The starting design was an antibody Fv modelled against a largely helical face of nitrogen regulatory protein P-II.

Target: MKKVEAIIHSYKIEEVKLALVNVGIIGMTISELKGFGSQKGVTTRYRGSEYKVEFLPKIKVEIVVDDEQADYIVQQISLAARTGEIGDGKIFVRPINNVIRIRTNEQGIAAM

Starting design: VH: EVTLKESGPALVKPTQTLTLTCTFSGFSRSKSPGVLGWIRQPPGKALEWLANILIKNRKAYNPSLKNRLTISKDTSKNQVVLTMTNMDPVDTATYYCARLWLFSFDVWGQGTMVTVSS VL: DIQMTQSPSSLSASVGDRVTITCLASEDIYKFLAWYQQKPGKAPKLLIYAVDNLESGVPSRFSGSGSGTDYTLTISSLQPEDFATYYCQQMLMQTVTFGGGTKVEIK

Backbone model:
Amino acid sequence: MKKVEAIIHSYKIEEVKLALVNVGIIGMTISELKGFGSQKGVTTRYRGSEYKVEFLPKIKVEIVVDDEQADYIVQQISLAARTGEIGDGKIFVRPINNVIRIRTNEQGIAAM
Amino acid sequence: EVTLKESGPALVKPTQTLTLTCTFSGFSRSKSPGVLGWIRQPPGKALEWLANILIKNRKAYNPSLKNRLTISKDTSKNQVVLTMTNMDPVDTATYYCARLWLFSFDVWGQGTMVTVSS
Amino acid sequence: DIQMTQSPSSLSASVGDRVTITCLASEDIYKFLAWYQQKPGKAPKLLIYAVDNLESGVPSRFSGSGSGTDYTLTISSLQPEDFATYYCQQMLMQTVTFGGGTKVEIK
């Protein structure tokens, strides 16, 4: 089993959601974040000087899939989230040892 | 390299149930999840989507046909099966299976012609 | 149900002509649109996915554009091998609809 975590532009959430729903994902978790990186065009003032504000709004989307589905899901998210500009974000893929459905205590593939 | 092949009867009598099998290969080596659909085409007519099997064994059906269709997946055999009940001569068509990728069908089988007649 | 209205239903054009085929969706499909080419006796072949992305091996004379409900396939310089029927296809909320097709005949 793999956990797919995508950090994307906040304004791309609807496109990513629709792309994932289209292929059968009905459960996902989102978190609102502020992200820092090599981004341009955001400025603020401090003591008469302009400084770049480097934290920008981001969304983290988390989903758990079978090992064989992970590459497919990564490609769906990538196409939907991509603008081609710096700051498009990243997708992390990591193995997970177990999933437990809280309601039924089903475990592993059965809990997904 | 992904390949798809449809198999099933070439001739079906009216009211019978059609069972079609799509056998796929190359998916497990490329780590493809086996997300597939069925599309039919009556002779000289447009393409008509029937059903998809999606990730997590989710299923989607053409709303006008959903009461007649069942799609299922056997990952141990690399097969997706379509069952269509109460066949009628208007269901005569070439039936394709196709891989669903980025909400489009990027790999198609050769298709299998199914004729429904007495 | 989202309806896809494809026009024209057929056209005749000469080699070298610019050909435009349109697809109208009954509601916004959020660029979840693809184009297919089908030659007689063959399975359809994906040309363009997500409005304007050319599938591998598709000649650059093919292009797509559009948003919302209005989408267009363009062949910039028609070649003899482009004689075929073309279909658009949408997929929103897991359901799929094809357009009625456009038959392109070479004069």

All structures and outcomes described here were predicted by a model, and none was measured. Binder residues are marked HC (heavy chain) or LC (light chain), unmarked residues are the target's, and numbering is sequential along each chain.

CDR-H2 lay over Val23 to Ile26 and reached Gln69, Tyr72 and Ile73, while CDR-H3 followed the helix from Tyr72 to Leu79. CDR-L1 covered Leu18 and Ala19, and CDR-L3 hydrogen-bonded to Val21 and Asn22.

## Candidate 1: LC Tyr49Asp

LC Tyr49Asp replaced a framework ring resting on Leu79. Predicted binding was essentially unaffected, and the start remained the running best. Aspartate only grazed Leu79, so the ring's contact was probably dispensable or offset by adjustments elsewhere.

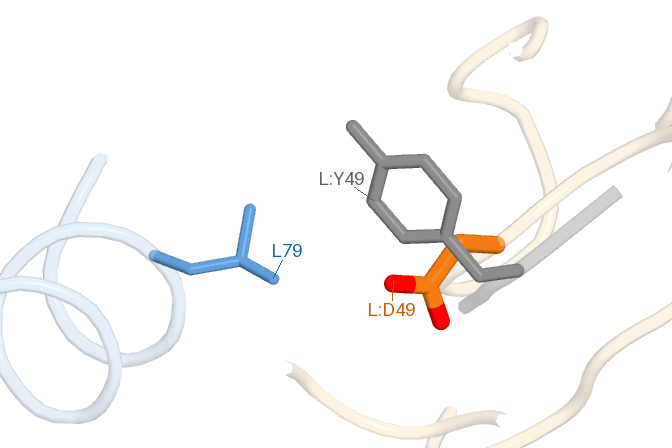
LC Tyr49Asp beside Leu79, with the old side chain gray, the new one orange and the target blue. Only one of the repeated predictions is pictured each time, with dashes for its possible hydrogen bonds; the text goes by what most predictions agree on, which may be fewer bonds.

## Candidate 2: HC Pro33Asn and Ile55His

HC Pro33 touched Gln69 and Tyr72. HC Ile55 shared a backbone hydrogen bond with Val23 and nestled among Val23, Gly24, Ile25, Gln69, Tyr72 and Ile73. With asparagine and histidine in their places, predicted affinity fell sharply. No reliable pose emerged, though polar groups plausibly suited this greasy patch poorly.

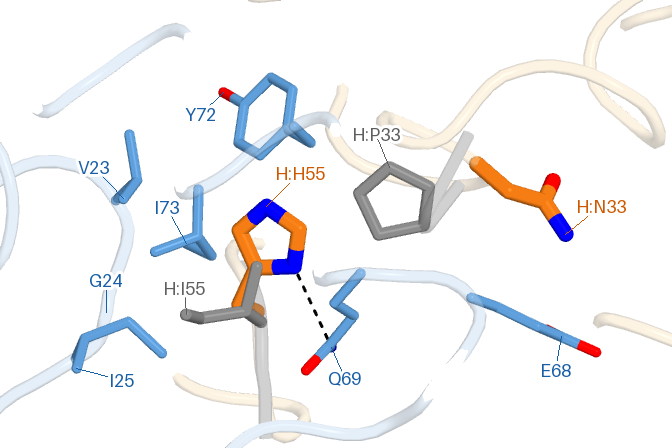
HC Pro33Asn and Ile55His with Val23, Ile25, Gln69 and Tyr72.

## Candidate 3: HC Leu54Ile and Ile55Tyr

HC Leu54Ile altered a contact with Val23 and Gly24, and HC Ile55Tyr put a phenol at the greasy patch. Together they yielded a looser predicted binder. HC Ile54 hardly reached its partners. The tyrosine hydrogen-bonded to the Asp66 backbone but gave up Val23, Gly24, Tyr72 and Ile73, apparently a poor trade.

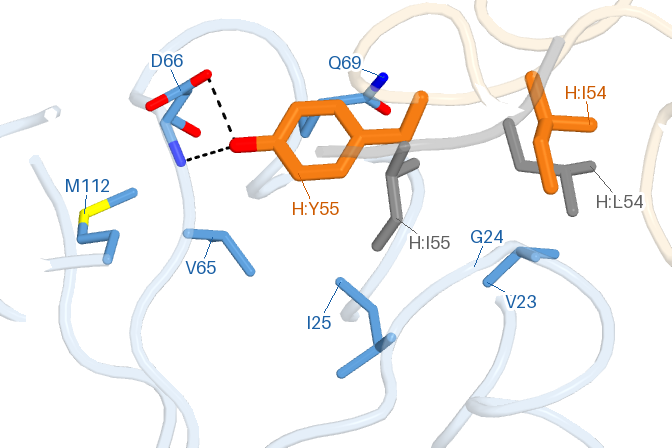
HC Leu54Ile and Ile55Tyr with Val23, Ile25, Asp66 and Gln69.

## Candidate 4: HC Lys31His and Ile55Tyr

HC Ile55Tyr was next paired with HC Lys31His, where lysine had brushed Glu68. The model put affinity lower than before. Histidine found no lasting partner. Tyrosine kept the Val23 backbone bond, but again reached Asp66 and left Tyr72 and Ile73. That repeated loss made it the likelier cause, although it was never tested alone.

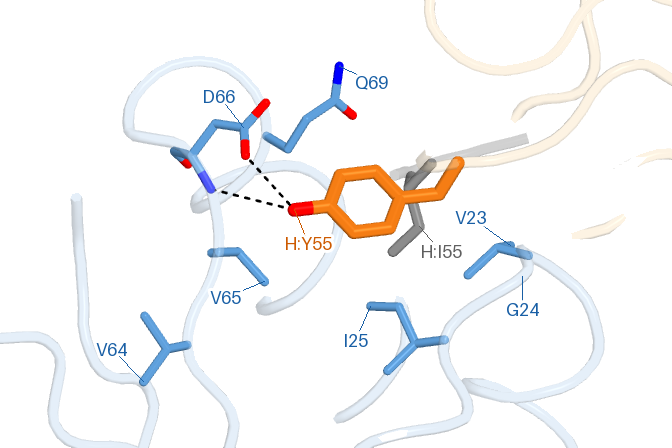
HC Ile55Tyr with Val23, Ile25, Asp66 and Gln69.

## Candidate 5: HC Trp101Tyr

HC Trp101Tyr shrank the aromatic side chain lying against Tyr72 and Gln75. Predicted binding improved, giving a new running best. Tyrosine kept both contacts, while the HC Leu102 backbone bonded to Gln76 and HC Phe103 met Val23. The smaller ring may have let CDR-H3 settle closer.

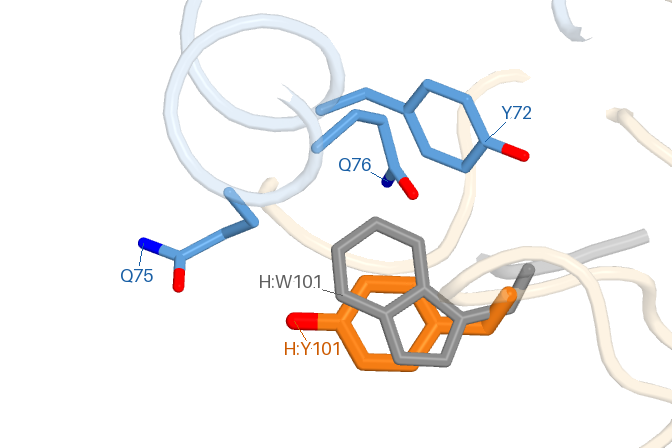
HC Trp101Tyr with Tyr72, Gln75 and Gln76.

## Candidate 6: HC Leu54Asn

HC Leu54Asn put an amide where leucine had covered Val23 and Gly24. Predicted binding was greatly diminished, and the model could not place the binder with confidence. Since the two side chains are similar in size, the loss of nonpolar character was the likely cause.

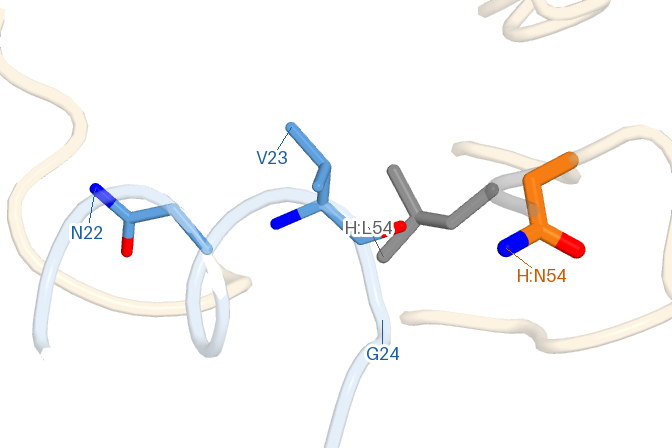
HC Leu54Asn overlaid on the earlier design's pose, with Asn22, Val23 and Gly24.

## Candidate 7: LC Lys31Ile

LC Lys31Ile changed a CDR-L1 residue with no persistent target contact. Computed affinity rose, and this became the running best. Isoleucine lay against Leu79 and Ala80, and neighbouring LC Tyr30 gained Glu14 and Glu15. A branched hydrocarbon presumably matched that nonpolar spot better than a flexible, charged chain.

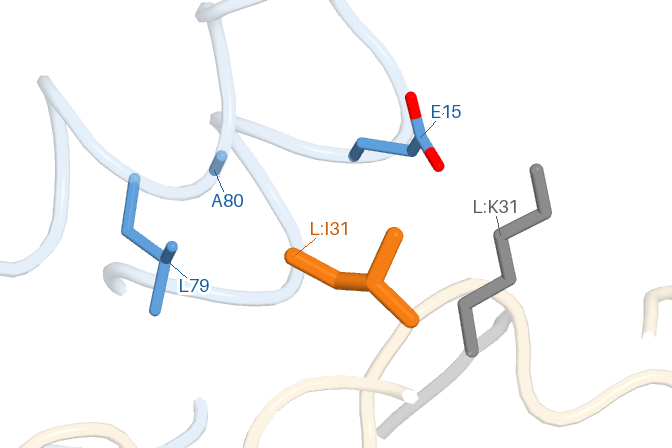
LC Lys31Ile with Glu15, Leu79 and Ala80.

## Candidate 8: HC Leu100Thr

HC Leu100 bonded to Tyr72 through its backbone. Changing it to threonine yielded a looser predicted binder. Threonine added a hydrogen bond to Tyr72, but HC Phe103 left Val23. The new bond perhaps failed to repay the cost of stripping water from a hydroxyl.

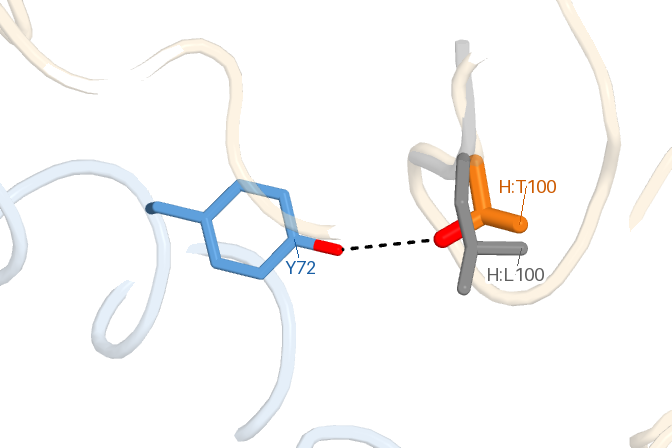
HC Leu100Thr with Tyr72.

## Candidate 9: LC Tyr30His and Phe32Tyr

LC Tyr30 lay on Glu14, Glu15 and Leu18, and LC Phe32 on Leu18 and Ala19. The model suggested that histidine and tyrosine, respectively, left affinity lower. Histidine bonded to Glu15 but lost Glu14, while tyrosine bonded to the Glu15 and Ala19 backbones. Burying polar groups may have cost more than these bonds returned, though neither mutation was isolated.

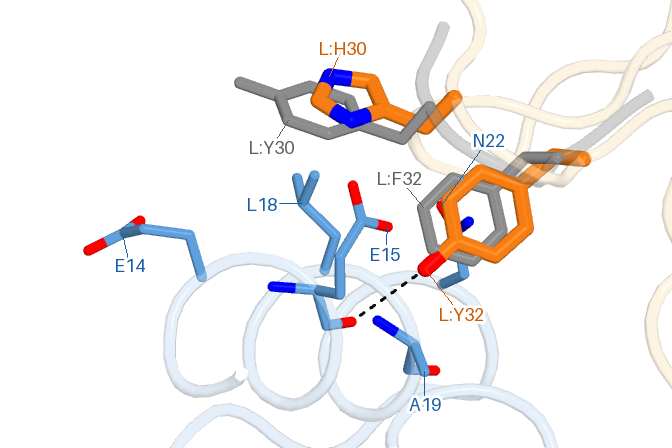
LC Tyr30His and Phe32Tyr with Glu14, Glu15, Leu18 and Ala19.

## Candidate 10: HC Leu100Arg and LC Ala50Ser

HC Leu100Arg, at the backbone link to Tyr72, came with LC Ala50Ser, at a Leu79 contact. Predicted binding declined. Both contacts survived and arginine bonded to Asn22, but LC Gln94 lost its bond there, and HC Phe103 left Asn22 and Val23. Arginine may have displaced existing partners, although serine could also have contributed.

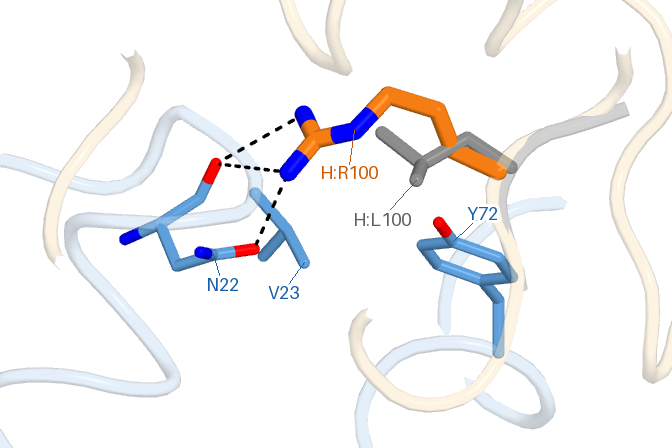
HC Leu100Arg with Asn22, Val23 and Tyr72.

## Candidate 11: LC Tyr30Lys and Met91Asn

LC Tyr30Lys removed the ring over Glu14, Glu15 and Leu18, and LC Met91Asn changed a residue holding Asn22 by packing and a backbone bond. Modelled binding was about the same, so neither was kept. Lysine retained only Leu18, while asparagine exchanged packing for another bond to Asn22. Either both sites were tolerant or the effects cancelled.

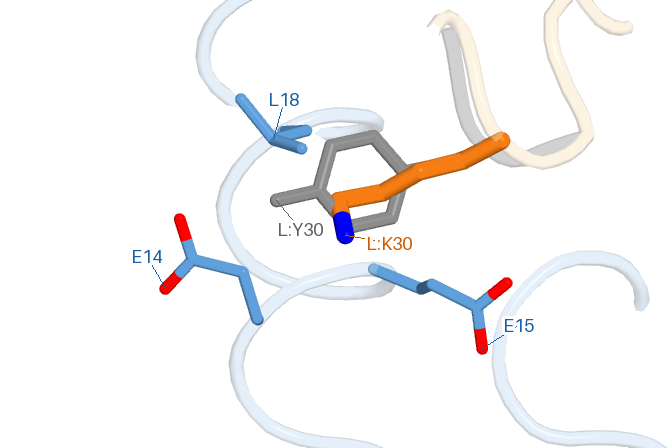
LC Tyr30Lys with Glu14, Glu15 and Leu18.

## Candidate 12: HC Lys56Gly

HC Lys56Gly deleted a side chain that touched Ile25 and Val65 and bonded to the Val64 backbone. Predicted affinity held steady, and the running best stood. Glycine merely skimmed Gln69, suggesting that the lysine's contacts had been worth little.

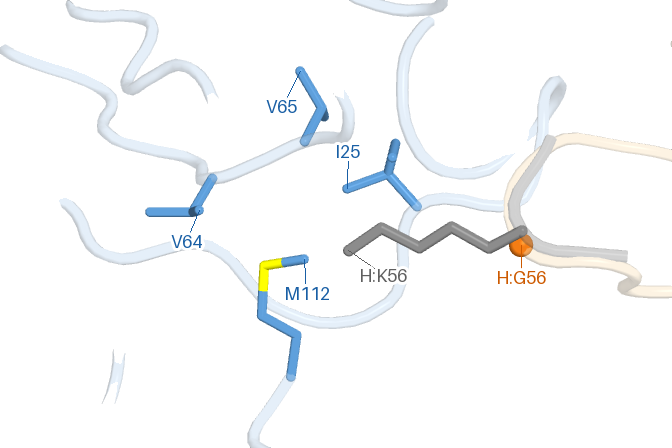
HC Lys56Gly with Ile25, Val64 and Val65.

## Candidate 13: HC Ile55Leu

HC Ile55Leu, in the patch between Val23 and Ile73, yielded a predicted equal of the running best and was not retained. Leucine preserved the backbone bond and every partner except Gly24, so nonpolar coverage seemed to matter more than branching.

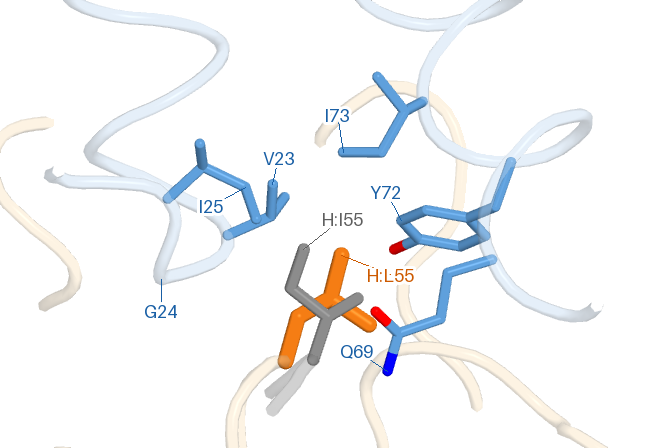
HC Ile55Leu with Val23, Ile25, Tyr72 and Ile73.

## Candidate 14: HC Arg58Val

HC Arg58Val shortened a side chain stretched over Gly24 and Ile26. The model left affinity about where it was, and arginine stayed. Valine reached only Gly24, implying that neither the charge nor the Ile26 contact was essential.

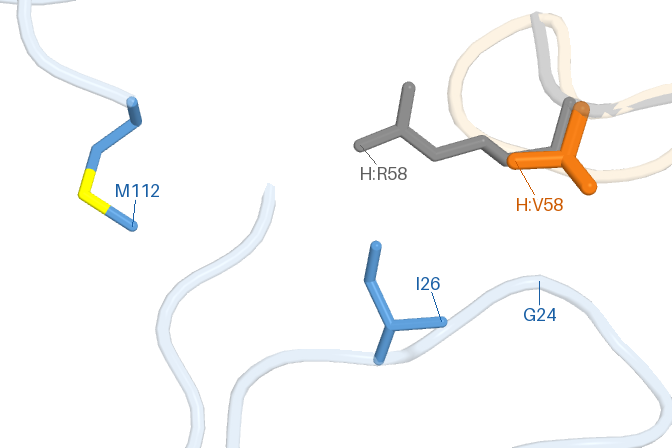
HC Arg58Val with Gly24, Ile26 and Met112.

## Candidate 15: HC Ile55Phe and LC Met91Ile

HC Ile55Phe, at the greasy patch, came with LC Met91Ile, at the Asn22 contact. Predicted binding improved, and both entered the running best. Phenylalanine kept Val23, Ile25, Gln69, Tyr72 and Ile73, isoleucine still held Asn22, and HC Arg58 gained a bond to the Gly24 backbone. Lacking tyrosine's hydroxyl, the ring may have escaped the pull toward Asp66, but the gain could be credited only to the pair.

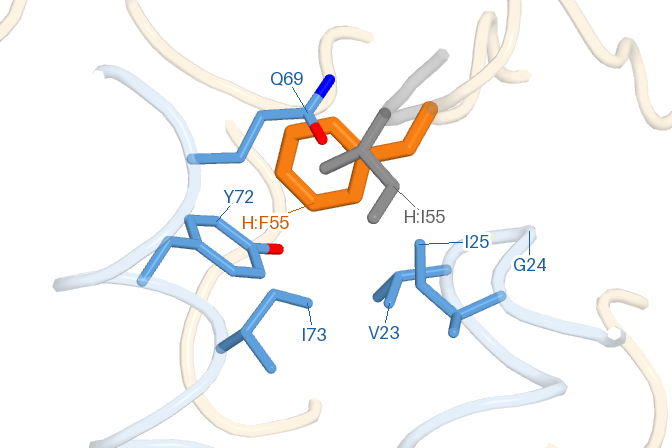
HC Ile55Phe with Val23, Ile25, Gln69, Tyr72 and Ile73.

## Candidate 16: HC Ser30Ile and LC Asn53Ser

HC Ser30Ile and LC Asn53Ser changed residues that just reached Glu68 and Leu79, respectively. Predicted binding was essentially unaffected, and neither was kept. Isoleucine made no stable contact and serine stayed marginal, consistent with positions on the rim.

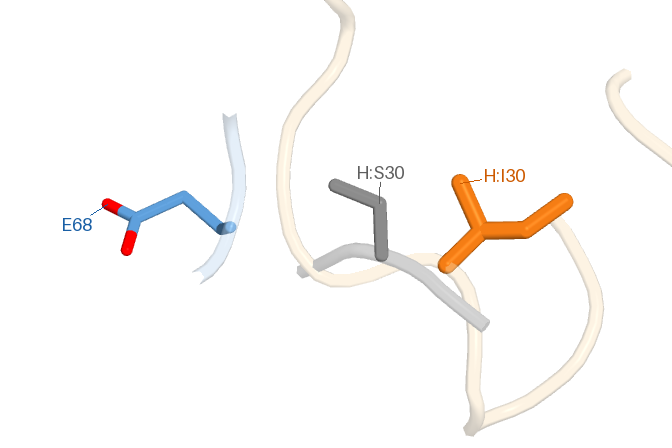
HC Ser30Ile with Glu68.

## What the target wanted

The best design overall was candidate 15, carrying HC Ile55Phe, HC Trp101Tyr, LC Lys31Ile and LC Met91Ile. It was predicted to bind far better than the start, with a confidently modelled interface.

Final design: VH: EVTLKESGPALVKPTQTLTLTCTFSGFSRSKSPGVLGWIRQPPGKALEWLANILFKNRKAYNPSLKNRLTISKDTSKNQVVLTMTNMDPVDTATYYCARLYLFSFDVWGQGTMVTVSS VL: DIQMTQSPSSLSASVGDRVTITCLASEDIYIFLAWYQQKPGKAPKLLIYAVDNLESGVPSRFSGSGSGTDYTLTISSLQPEDFATYYCQQILMQTVTFGGGTKVEIK

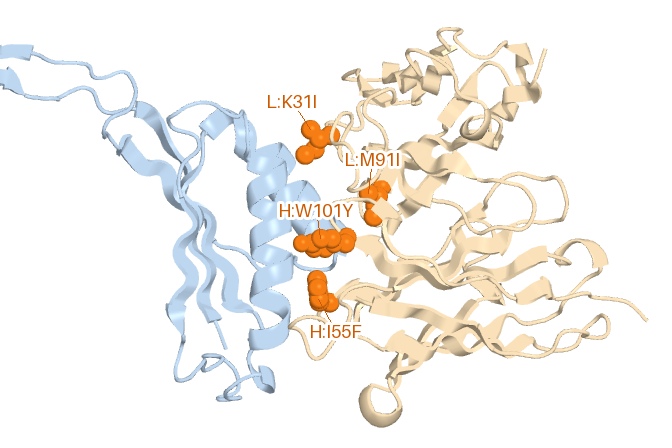
The final complex, with the target pale blue, the binder pale orange and the mutated side chains as orange spheres.

The predictions favored a nonpolar centre: leucine at HC 54 over Val23 and Gly24, and a hydrophobic residue at HC 55 spanning Val23 to Tyr72 and Ile73. Isoleucine and leucine served there, and phenylalanine did best when paired with LC Ile91. Along the helix, they favored tyrosine over tryptophan at HC 101, leucine at HC 100, and isoleucine at LC 31 near Ala80. LC Phe32 covered Leu18 and Ala19, while the CDR-L3 backbone held Asn22.

HC 30, 56 and 58 and LC 49 and 53 tolerated the changes tried. The predictions argued against polar replacements at HC 54, 55 and 100, and against gaining hydrogen bonds at the expense of packing on Val23, Tyr72 and Ile73.